# Designing a minibinder against a Listeria PQQ-binding-like beta-propeller repeat protein

Target sequence: MISVHLKLDGTPYRAHHSLGIYELEDAIVFLHSMLGDVTNERITKDTIFPKYIIADLFTLDFTKHTQNSLVYSDEGTLLGNCCKCTSENQKLFLNTMYYKPIDGGVTGDSNRHNTLAKLIEIRTDALIEISESPAPITMEYCETKTYTFGEYRVHMISAFTMECRLSETNTVVWKLRLSAYLYTEIEEKNGKLYFGTAAKGGQFYSISLQDGKIIFEYNTGGTTNYVWYEGNVLMVDKKGDIILLDSKIGKLIKRYTLRRSDSSKQRLQATPDILVKDDKIYSVAISRENFYEFYAVCVDL

Starting minibinder: MSDLEKLEELGREFNKKYIELAMKGLNPIDLRDLEAQGRPIMSAINGIKSGELTDKDAIQEQIENAKKVLKEMDELLEELDK

Modelled complex:
């Protein structure tokens, strides 16, 4: 097992939230966010929430053994639960939505805030604020999209009901009730649909496009993200390990237990963020003993 | 109160409790799970505003699920206060 931590010396990274792992040029980008430093304060009903840091970025170039750490900070900004990072034309963008106080407002007071969006370009050597604007109503999440696969269209018609229609006649072909919110995009391969669902009741699904019948489902016990490797899928299971799952029948092929690279070899808990490049798995994992200690991990497939 | 106004209030309460849970040291895996449940609230708000979400039963389901998520967050807050 080969593990690379947030710093090339194997030390942990302090964070509250992983925003994903991305390939950018010849680097692997580990994107994280941190909440503001409200040390020693207990949260009570009277607590005024602090100002927050939007993002902390570092990049690792494993071929050159270099690390670059970049921080974006905008005091007075509350990073909400609506962050989206996208890759377009080999450029990486963070779209984040937040509340900005109006005079005398406090964090969480809806009548005293503007809802705004920031667009930030992520480069290997800089974080560049591109725009700040009124929050767009056009931010498209996977659960609001219509997916077209040949003669079929698939979309969520409610919180948990997936519906398929024939495009030409607009007639319903099938409906499927999910056990949790759709979390990932819906992918089609060879007449099968693949997707993961959110949080409690989270599963990986393979279903038939033609009739909506479940081919298999794999209970991960949490928010299910996945990536492809050689026709099969990698995801995190309920034990906090990365697993390789057969995409045809949903059978476990291999388990990757993430460990610190130092002499302790302590087991880590993988987050759902996975990137595959050059027969390696890149992951963000957390200390089981200190949840604020994050590790960038690299293991051979 | 309109359905849109209910969802907007529920979304603001979600954000407040999310931050409180994070500051009290909720496990980042659980925070990720909560984030994934907060996203549909915003999607419903946006769908109503755009006119793309009009089905009354679908909107009520989103409202009830948002209330369920907030109740789970209150339970987590109580657990962290022990």
């Amino acid at each position: 097992m080969i593990s690379v931590h947030l710093k090339l010396d194997g030390t942990p990274y302090r964070a509250h939230h992983s925003l994903g792992i991305y390939e950018l040029e010849d680097a692997i980008v580990f994107l994280h966010s941190m909440l503001g430093d409200v040390t020693n304060e207990r949260i009570t009903k009277d607590t005024i929430f602090p100002k927050y840091i939007i993002a902390d970025l570092f990049t690792l170039d494993f071929t050159k053994h270099t690390q670059n750490s970049l921080v974006y900070s905008d005091e007075g900004t509350l990073l909400g639960n609506c962050c989206k990072c996208t890759s377009e034309n080999q450029k990486l963008f963070l779209n984040t939505m937040y509340y900005k106080p109006i005079d005398g407002g406090v964090t969480g007071d809806s009548n005293r805030h503007n809802t705004l969006a920031k667009l930030i370009e992520i480069r290997t050597d800089a974080l560049i604020e591109i725009s700040e604007s009124p929050a767009p109503i056009t931010m498209e999440y996977c659960e609001t999209k219509t997916y077209t696969f040949g003669e079929y269209r698939v979309h969520m018609i409610s919180a948990f009901t997936m519906e398929c229609r024939l495009s030409e006649t607009n007639t319903v072909v099938w409906k499927l009730r999910l056990s949790a919110y759709l979390y990932t995009e819906i992918e089609e391969k060879n007449g099968k649909l693949y997707f993961g669902t959110a949080a409690k009741g989270g599963q990986f699904y393979s279903i038939s496009l033609q009739d909506g019948k479940i081919i298999f489902e794999y209970n991960t016990g949490g928010t299910t993200n996945y990536v492809w490797y050689e026709g099969n899928v990698l995801m995190v299971d309920k034990k906090g390990d990365i697993i390789l799952l057969d995409s045809k029948i949903g059978k476990l092929i291999k388990r990757y237990t993430l460990r610190r690279s130092d002499s302790s070899k302590q087991r880590l808990q993988a987050t759902p963020d996975i990137l595959v490049k050059d027969d390696k798995i890149y992951s963000v994992a957390i200390s089981r003993e200190n949840f604020y200690e994050f590790y960038a991990v690299c293991v051979d497939l | 109160m309109s359905d849109l106004e209910k969802l907007e209030e529920l979304g603001r309460e979600f954000n407040k409790k999310y931050i409180e849970l994070a500051m009290k040291g909720l496990n980042p895996i659980d925070l990720r799970d909560l984030e994934a449940q907060g996203r549909p609230i915003m999607s419903a708000i946006n769908g109503i505003k755009s006119g793309e979400l009009t089905d009354k039963d679908a909107i009520q389901e989103q409202i009830e699920n948002a209330k369920k998520v907030l109740k789970e967050m209150d339970e987590l807050l109580e657990e962290l206060d022990k």

Nothing here was measured: every structure and every effect on binding is a computed prediction.

## The middle of helix 2

The first variant changes the binder's aspartate 33 to leucine, and against the starting template it ranks far lower for predicted binding. Asp33 rests on the target's Ala199 and hydrogen-bonds to both the side chain and backbone of Thr223. Leucine can make neither bond and only grazes this surface, so the site appears to need a polar partner.

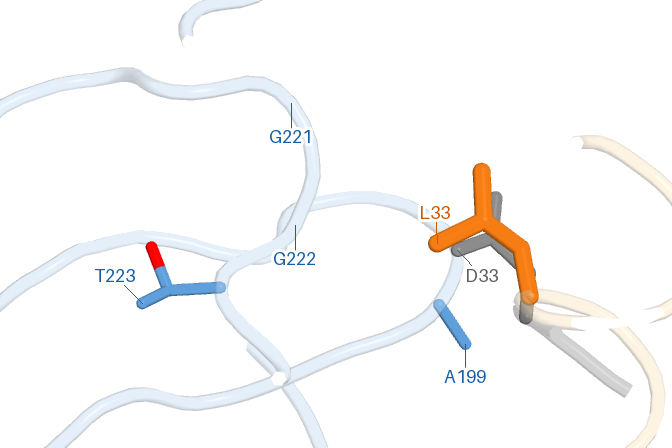
Aspartate 33 to leucine near the target's Ala199 and Thr223, with the old side chain gray, the new one orange and target residues blue. Here and below, any dashes link polar atoms that lie close in one sampled model; a bond that most other predictions lack is treated as absent in the text.

Arginine 32 to glutamate probably makes a worse binder. Arg32 lies against the target's Pro272, hydrogen-bonds to the Ser18 backbone and forms a salt bridge with Asp273. Glutamate keeps the Pro272 contact and finds hydrogen bonds to the target's His17 and Tyr183, but these evidently do not repay trading a salt bridge for a like charge near Asp273.

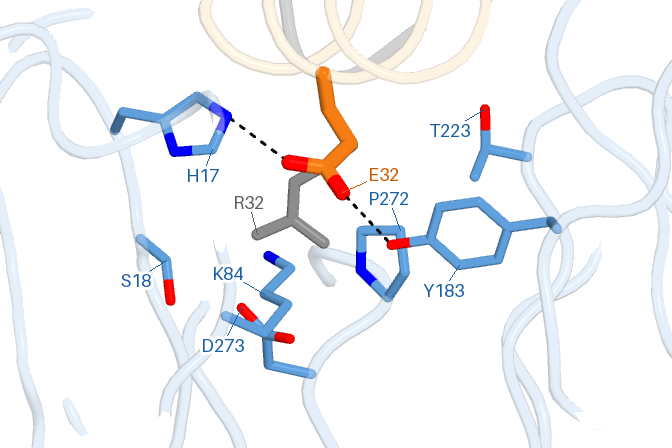
Arginine 32 to glutamate, with the target's His17, Ser18, Pro272 and Asp273.

Modelled on the target, a variant combining arginine 32 to lysine with arginine 39 to glutamine seems to bind more weakly. Lysine holds the target's Pro272 and Asp273 but misses Ser18. Arg39 has a salt bridge to the target's Glu143, backbone hydrogen bonds to Leu182 and Tyr183, and packing that includes Tyr141; glutamine keeps only Tyr141. More is lost at position 39, though the pair cannot be separated.

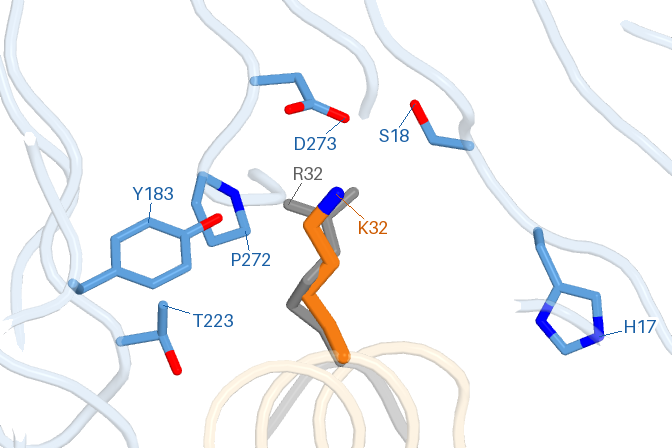
Arginine 32 to lysine, with the target's Ser18, Pro272 and Asp273.

## Helix 1 and the start of helix 2

Isoleucine 19 to phenylalanine ranks about level with the template for predicted binding. Ile19 touches the target's Phe49, and the larger ring reaches Leu35 as well. This hydrophobic patch seems to accept extra bulk without rewarding it.

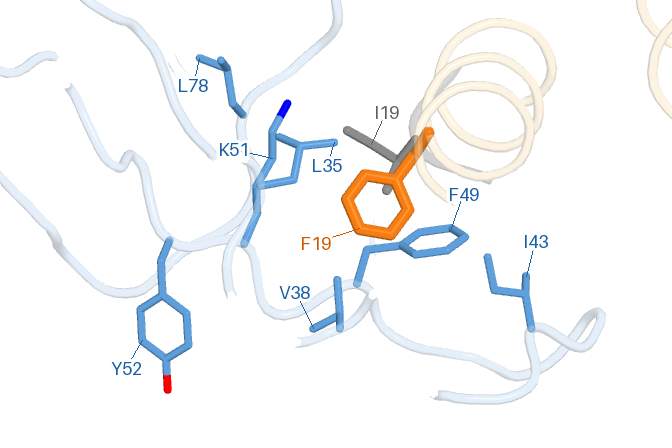
Isoleucine 19 to phenylalanine beside the target's Leu35 and Phe49.

Lysine 24 to glutamine together with leucine 31 to glutamine is probably neutral for binding. Lys24 packs against the target's Ile43 and hydrogen-bonds to its backbone, whereas Gln24 barely reaches it. Gln31 meets the target's His17, where leucine had no steady partner. Either these contacts matter little or loss and gain cancel.

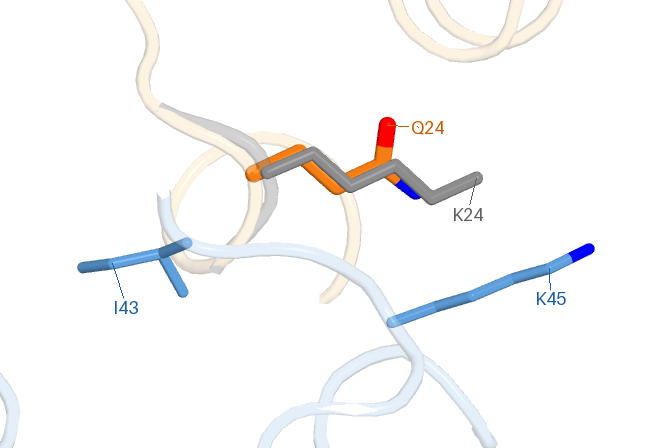
Lysine 24 to glutamine near the target's Ile43 and Lys45, with the old binder laid onto the new pose.

## The loop after helix 2

With glutamate 52 changed to lysine, the modelled binder appears stronger. Glu52 has no lasting target contact, while lysine forms a salt bridge with the target's Glu140. Reversing the charge plausibly turns repulsion into attraction beside this acidic stretch. The variant becomes the template.

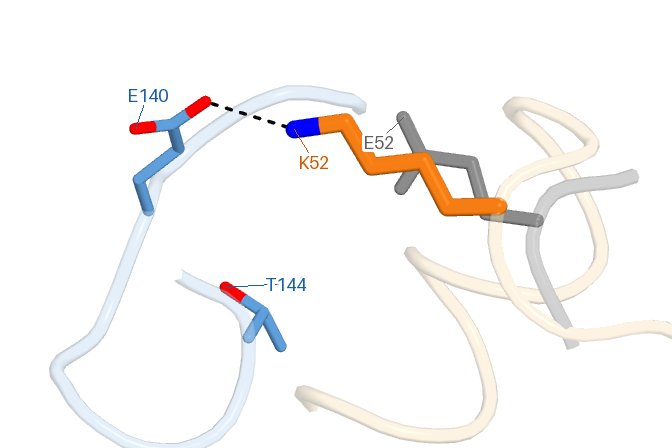
Glutamate 52 to lysine, with the target's Glu140 and Thr144.

## Along helices 1 and 2

Isoleucine 29 to phenylalanine ranks below the new template for predicted binding. Near the start of helix 2, Ile29 sits against the target's Thr271 and Ile286. Phenylalanine keeps both and adds Gln269 and Ala270, so lost contacts do not explain the drop; the ring may simply fit less comfortably.

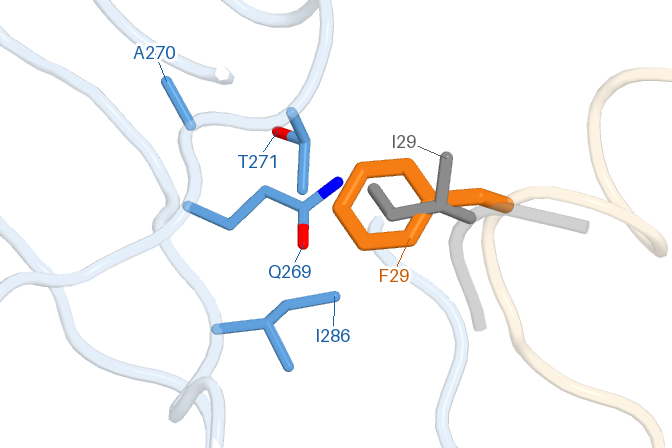
Isoleucine 29 to phenylalanine against the target's Gln269, Ala270, Thr271 and Ile286.

Pairing isoleucine 19 to leucine with glutamate 35 to lysine likely weakens binding. In this template Ile19 touches the target's Thr77 and Leu79, and leucine swaps Leu79 for Thr107. Glu35 packs against the target's His17, Gly80 and Asn81 and hydrogen-bonds to the Asn81 backbone, while lysine retains only the Asn81 packing. The lost bond is a reasonable suspect, but neither mutation is tested alone.

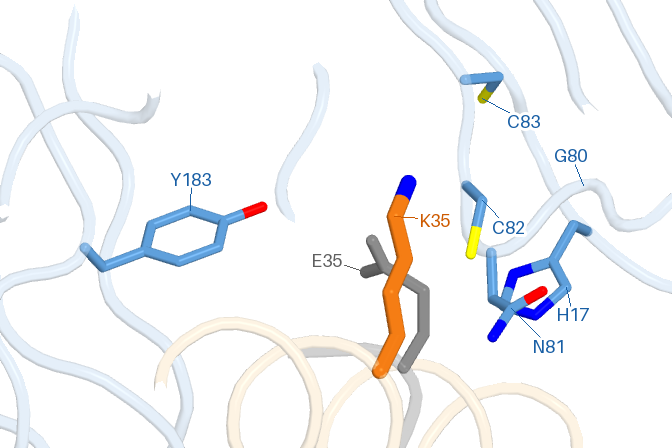
Glutamate 35 to lysine, with the target's His17, Gly80 and Asn81.

The variant carrying asparagine 15 to aspartate and aspartate 33 to histidine looks much weaker in the modelled complex. Asn15, on helix 1, touches the target's Leu79 and hydrogen-bonds to Tyr99; aspartate holds neither. His33 bonds to the target's Ala199 backbone but gives up both Thr223 bonds. That echoes the leucine result, although position 15 may share the blame.

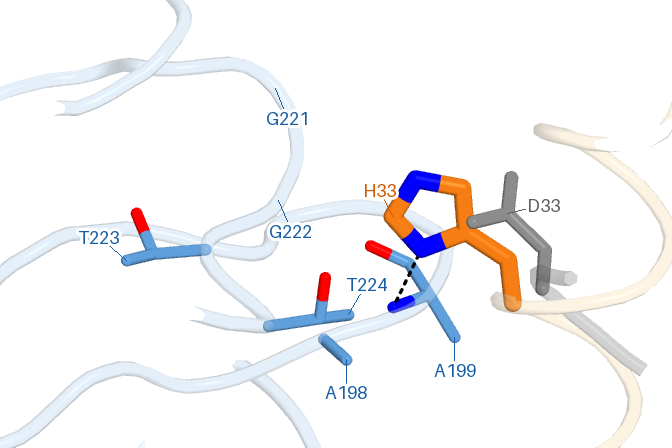
Aspartate 33 to histidine, with the target's Ala199, Gly222 and Thr223.

Proline 28 to valine plus arginine 39 to phenylalanine falls far below the template in predicted binding. Pro28 nestles against the target's Phe291 and Phe294, and valine trades Phe291 for Ile286. Phe39 touches the target's Asn81 and Tyr141 but cannot supply arginine's Glu143 salt bridge or Tyr183 backbone bond. The whole binder shifts, and its Asn15, Ile29 and Ser43 lose contacts too, so the damage cannot be pinned on one site.

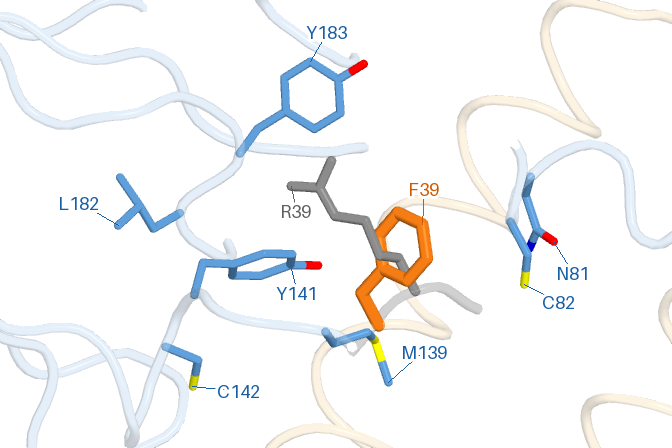
Arginine 39 to phenylalanine, with the target's Asn81, Tyr141 and Tyr183.

Arginine 32 to proline with lysine 52 to tyrosine probably gives a far worse binder. The salt bridges to the target's Asp273 and Glu140 both disappear: Pro32 lies against Thr223 instead, and Tyr52 only brushes Thr144. Proline also lacks the amide hydrogen a helix relies on, which may contribute to the accompanying shift in pose.

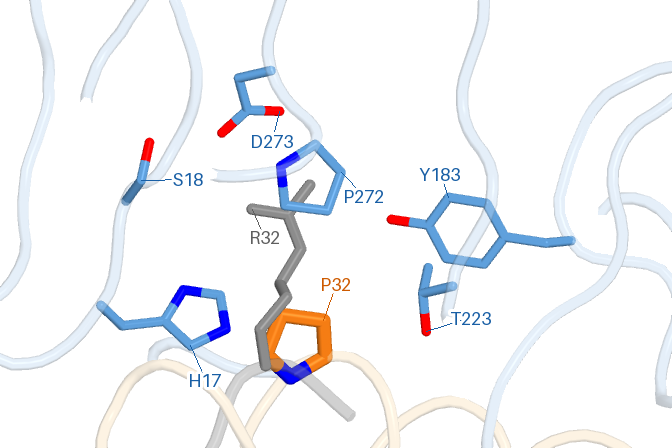
Arginine 32 to proline, with the target's Thr223, Pro272 and Asp273.

## Helix 3

In the model, glutamate 61 to arginine appears to weaken binding sharply. Glu61 hydrogen-bonds to the target's Ser158 and the Ala159 backbone, and forms a salt bridge with Arg177. Arginine, presumably repelled by Arg177, makes no steady contact. The binder's Ala58, Gln62 and Asn65 also lose their packing, suggesting that this one glutamate tethers helix 3.

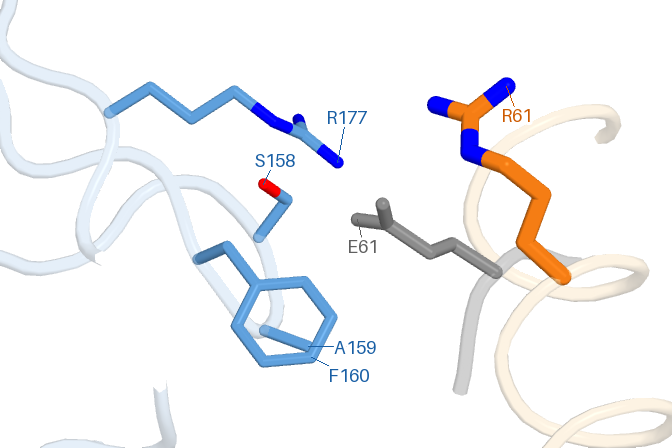
Glutamate 61 to arginine, with the target's Ser158, Ala159 and Arg177.

## The edges of the interface

Lysine 16 to serine combined with glycine 47 to aspartate ranks above the template for predicted binding. On helix 1, Lys16 only grazes the target's Thr107, and serine similarly grazes Gly108. At the end of helix 2, Asp47 packs against the target's Thr144, which glycine did not, and the binder's Lys52 gains a hydrogen bond to that residue's backbone. A firmer hold there could outweigh contacts lost by the binder's Met23 and Arg39, but neither mutation can be credited alone. Both enter the template.

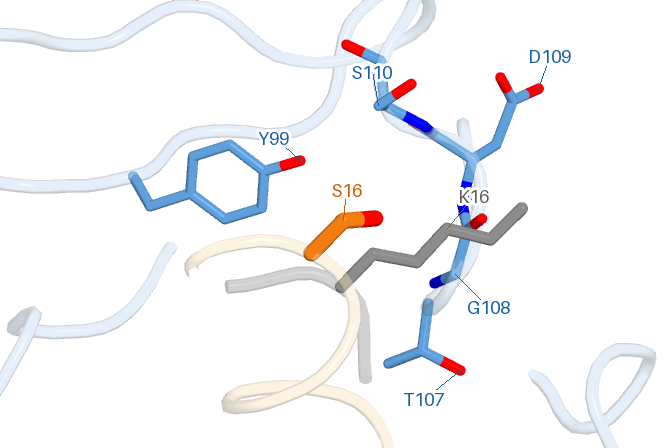
Lysine 16 to serine near the target's Thr107 and Gly108.

Serine 16 to glutamate with alanine 22 to leucine probably leaves binding about the same. Glu16 has no steady partner, and Leu22 exchanges alanine's faint contact with the target's Leu35 for packing against its Ala15. These helix 1 positions seem tolerant, and the template stands.

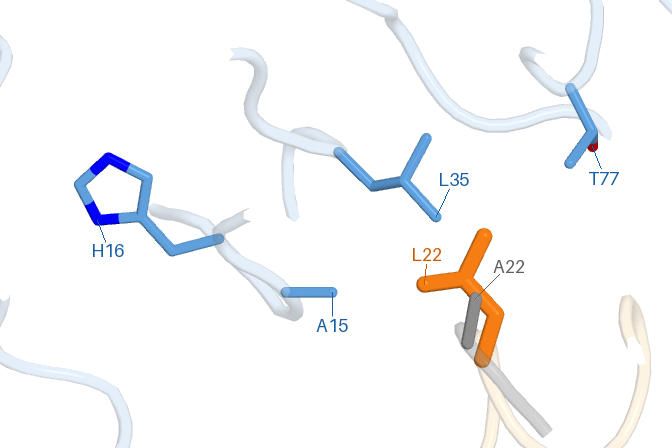
Alanine 22 to leucine, with the target's Ala15 and Leu35.

## What the target wants

The best design, predicted to bind better than the start through a confidently modelled interface, carries glutamate 52 to lysine, lysine 16 to serine and glycine 47 to aspartate.

Its sequence: MSDLEKLEELGREFNSKYIELAMKGLNPIDLRDLEAQGRPIMSAINDIKSGKLTDKDAIQEQIENAKKVLKEMDELLEELDK

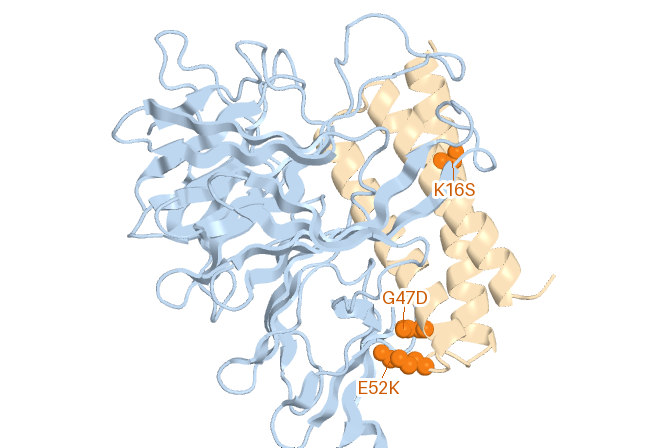
The whole complex, with the target pale blue, the binder pale orange and the mutated side chains as orange spheres.

The predictions favor a binder anchored by matched charges and hydrogen bonds on helices 2 and 3. Single mutations make the clearest case for Asp33 against the target's Thr223, Glu61 against its Arg177, and Arg32 against its Asp273. Paired mutations suggest keeping Arg39 for the target's Glu143 and, less certainly, Asn15, Pro28 and Glu35.

At the rim, the models favor lysine at binder position 52, which reaches the target's Glu140 when introduced and the Thr144 backbone in the best design, along with the Ser16 and Asp47 pair. Position 29 prefers isoleucine to an aromatic ring, while added hydrophobic bulk on helix 1 brings no predicted gain. Above all, they argue against reversing an anchor's charge or replacing its hydrogen bonds with a hydrophobic side chain.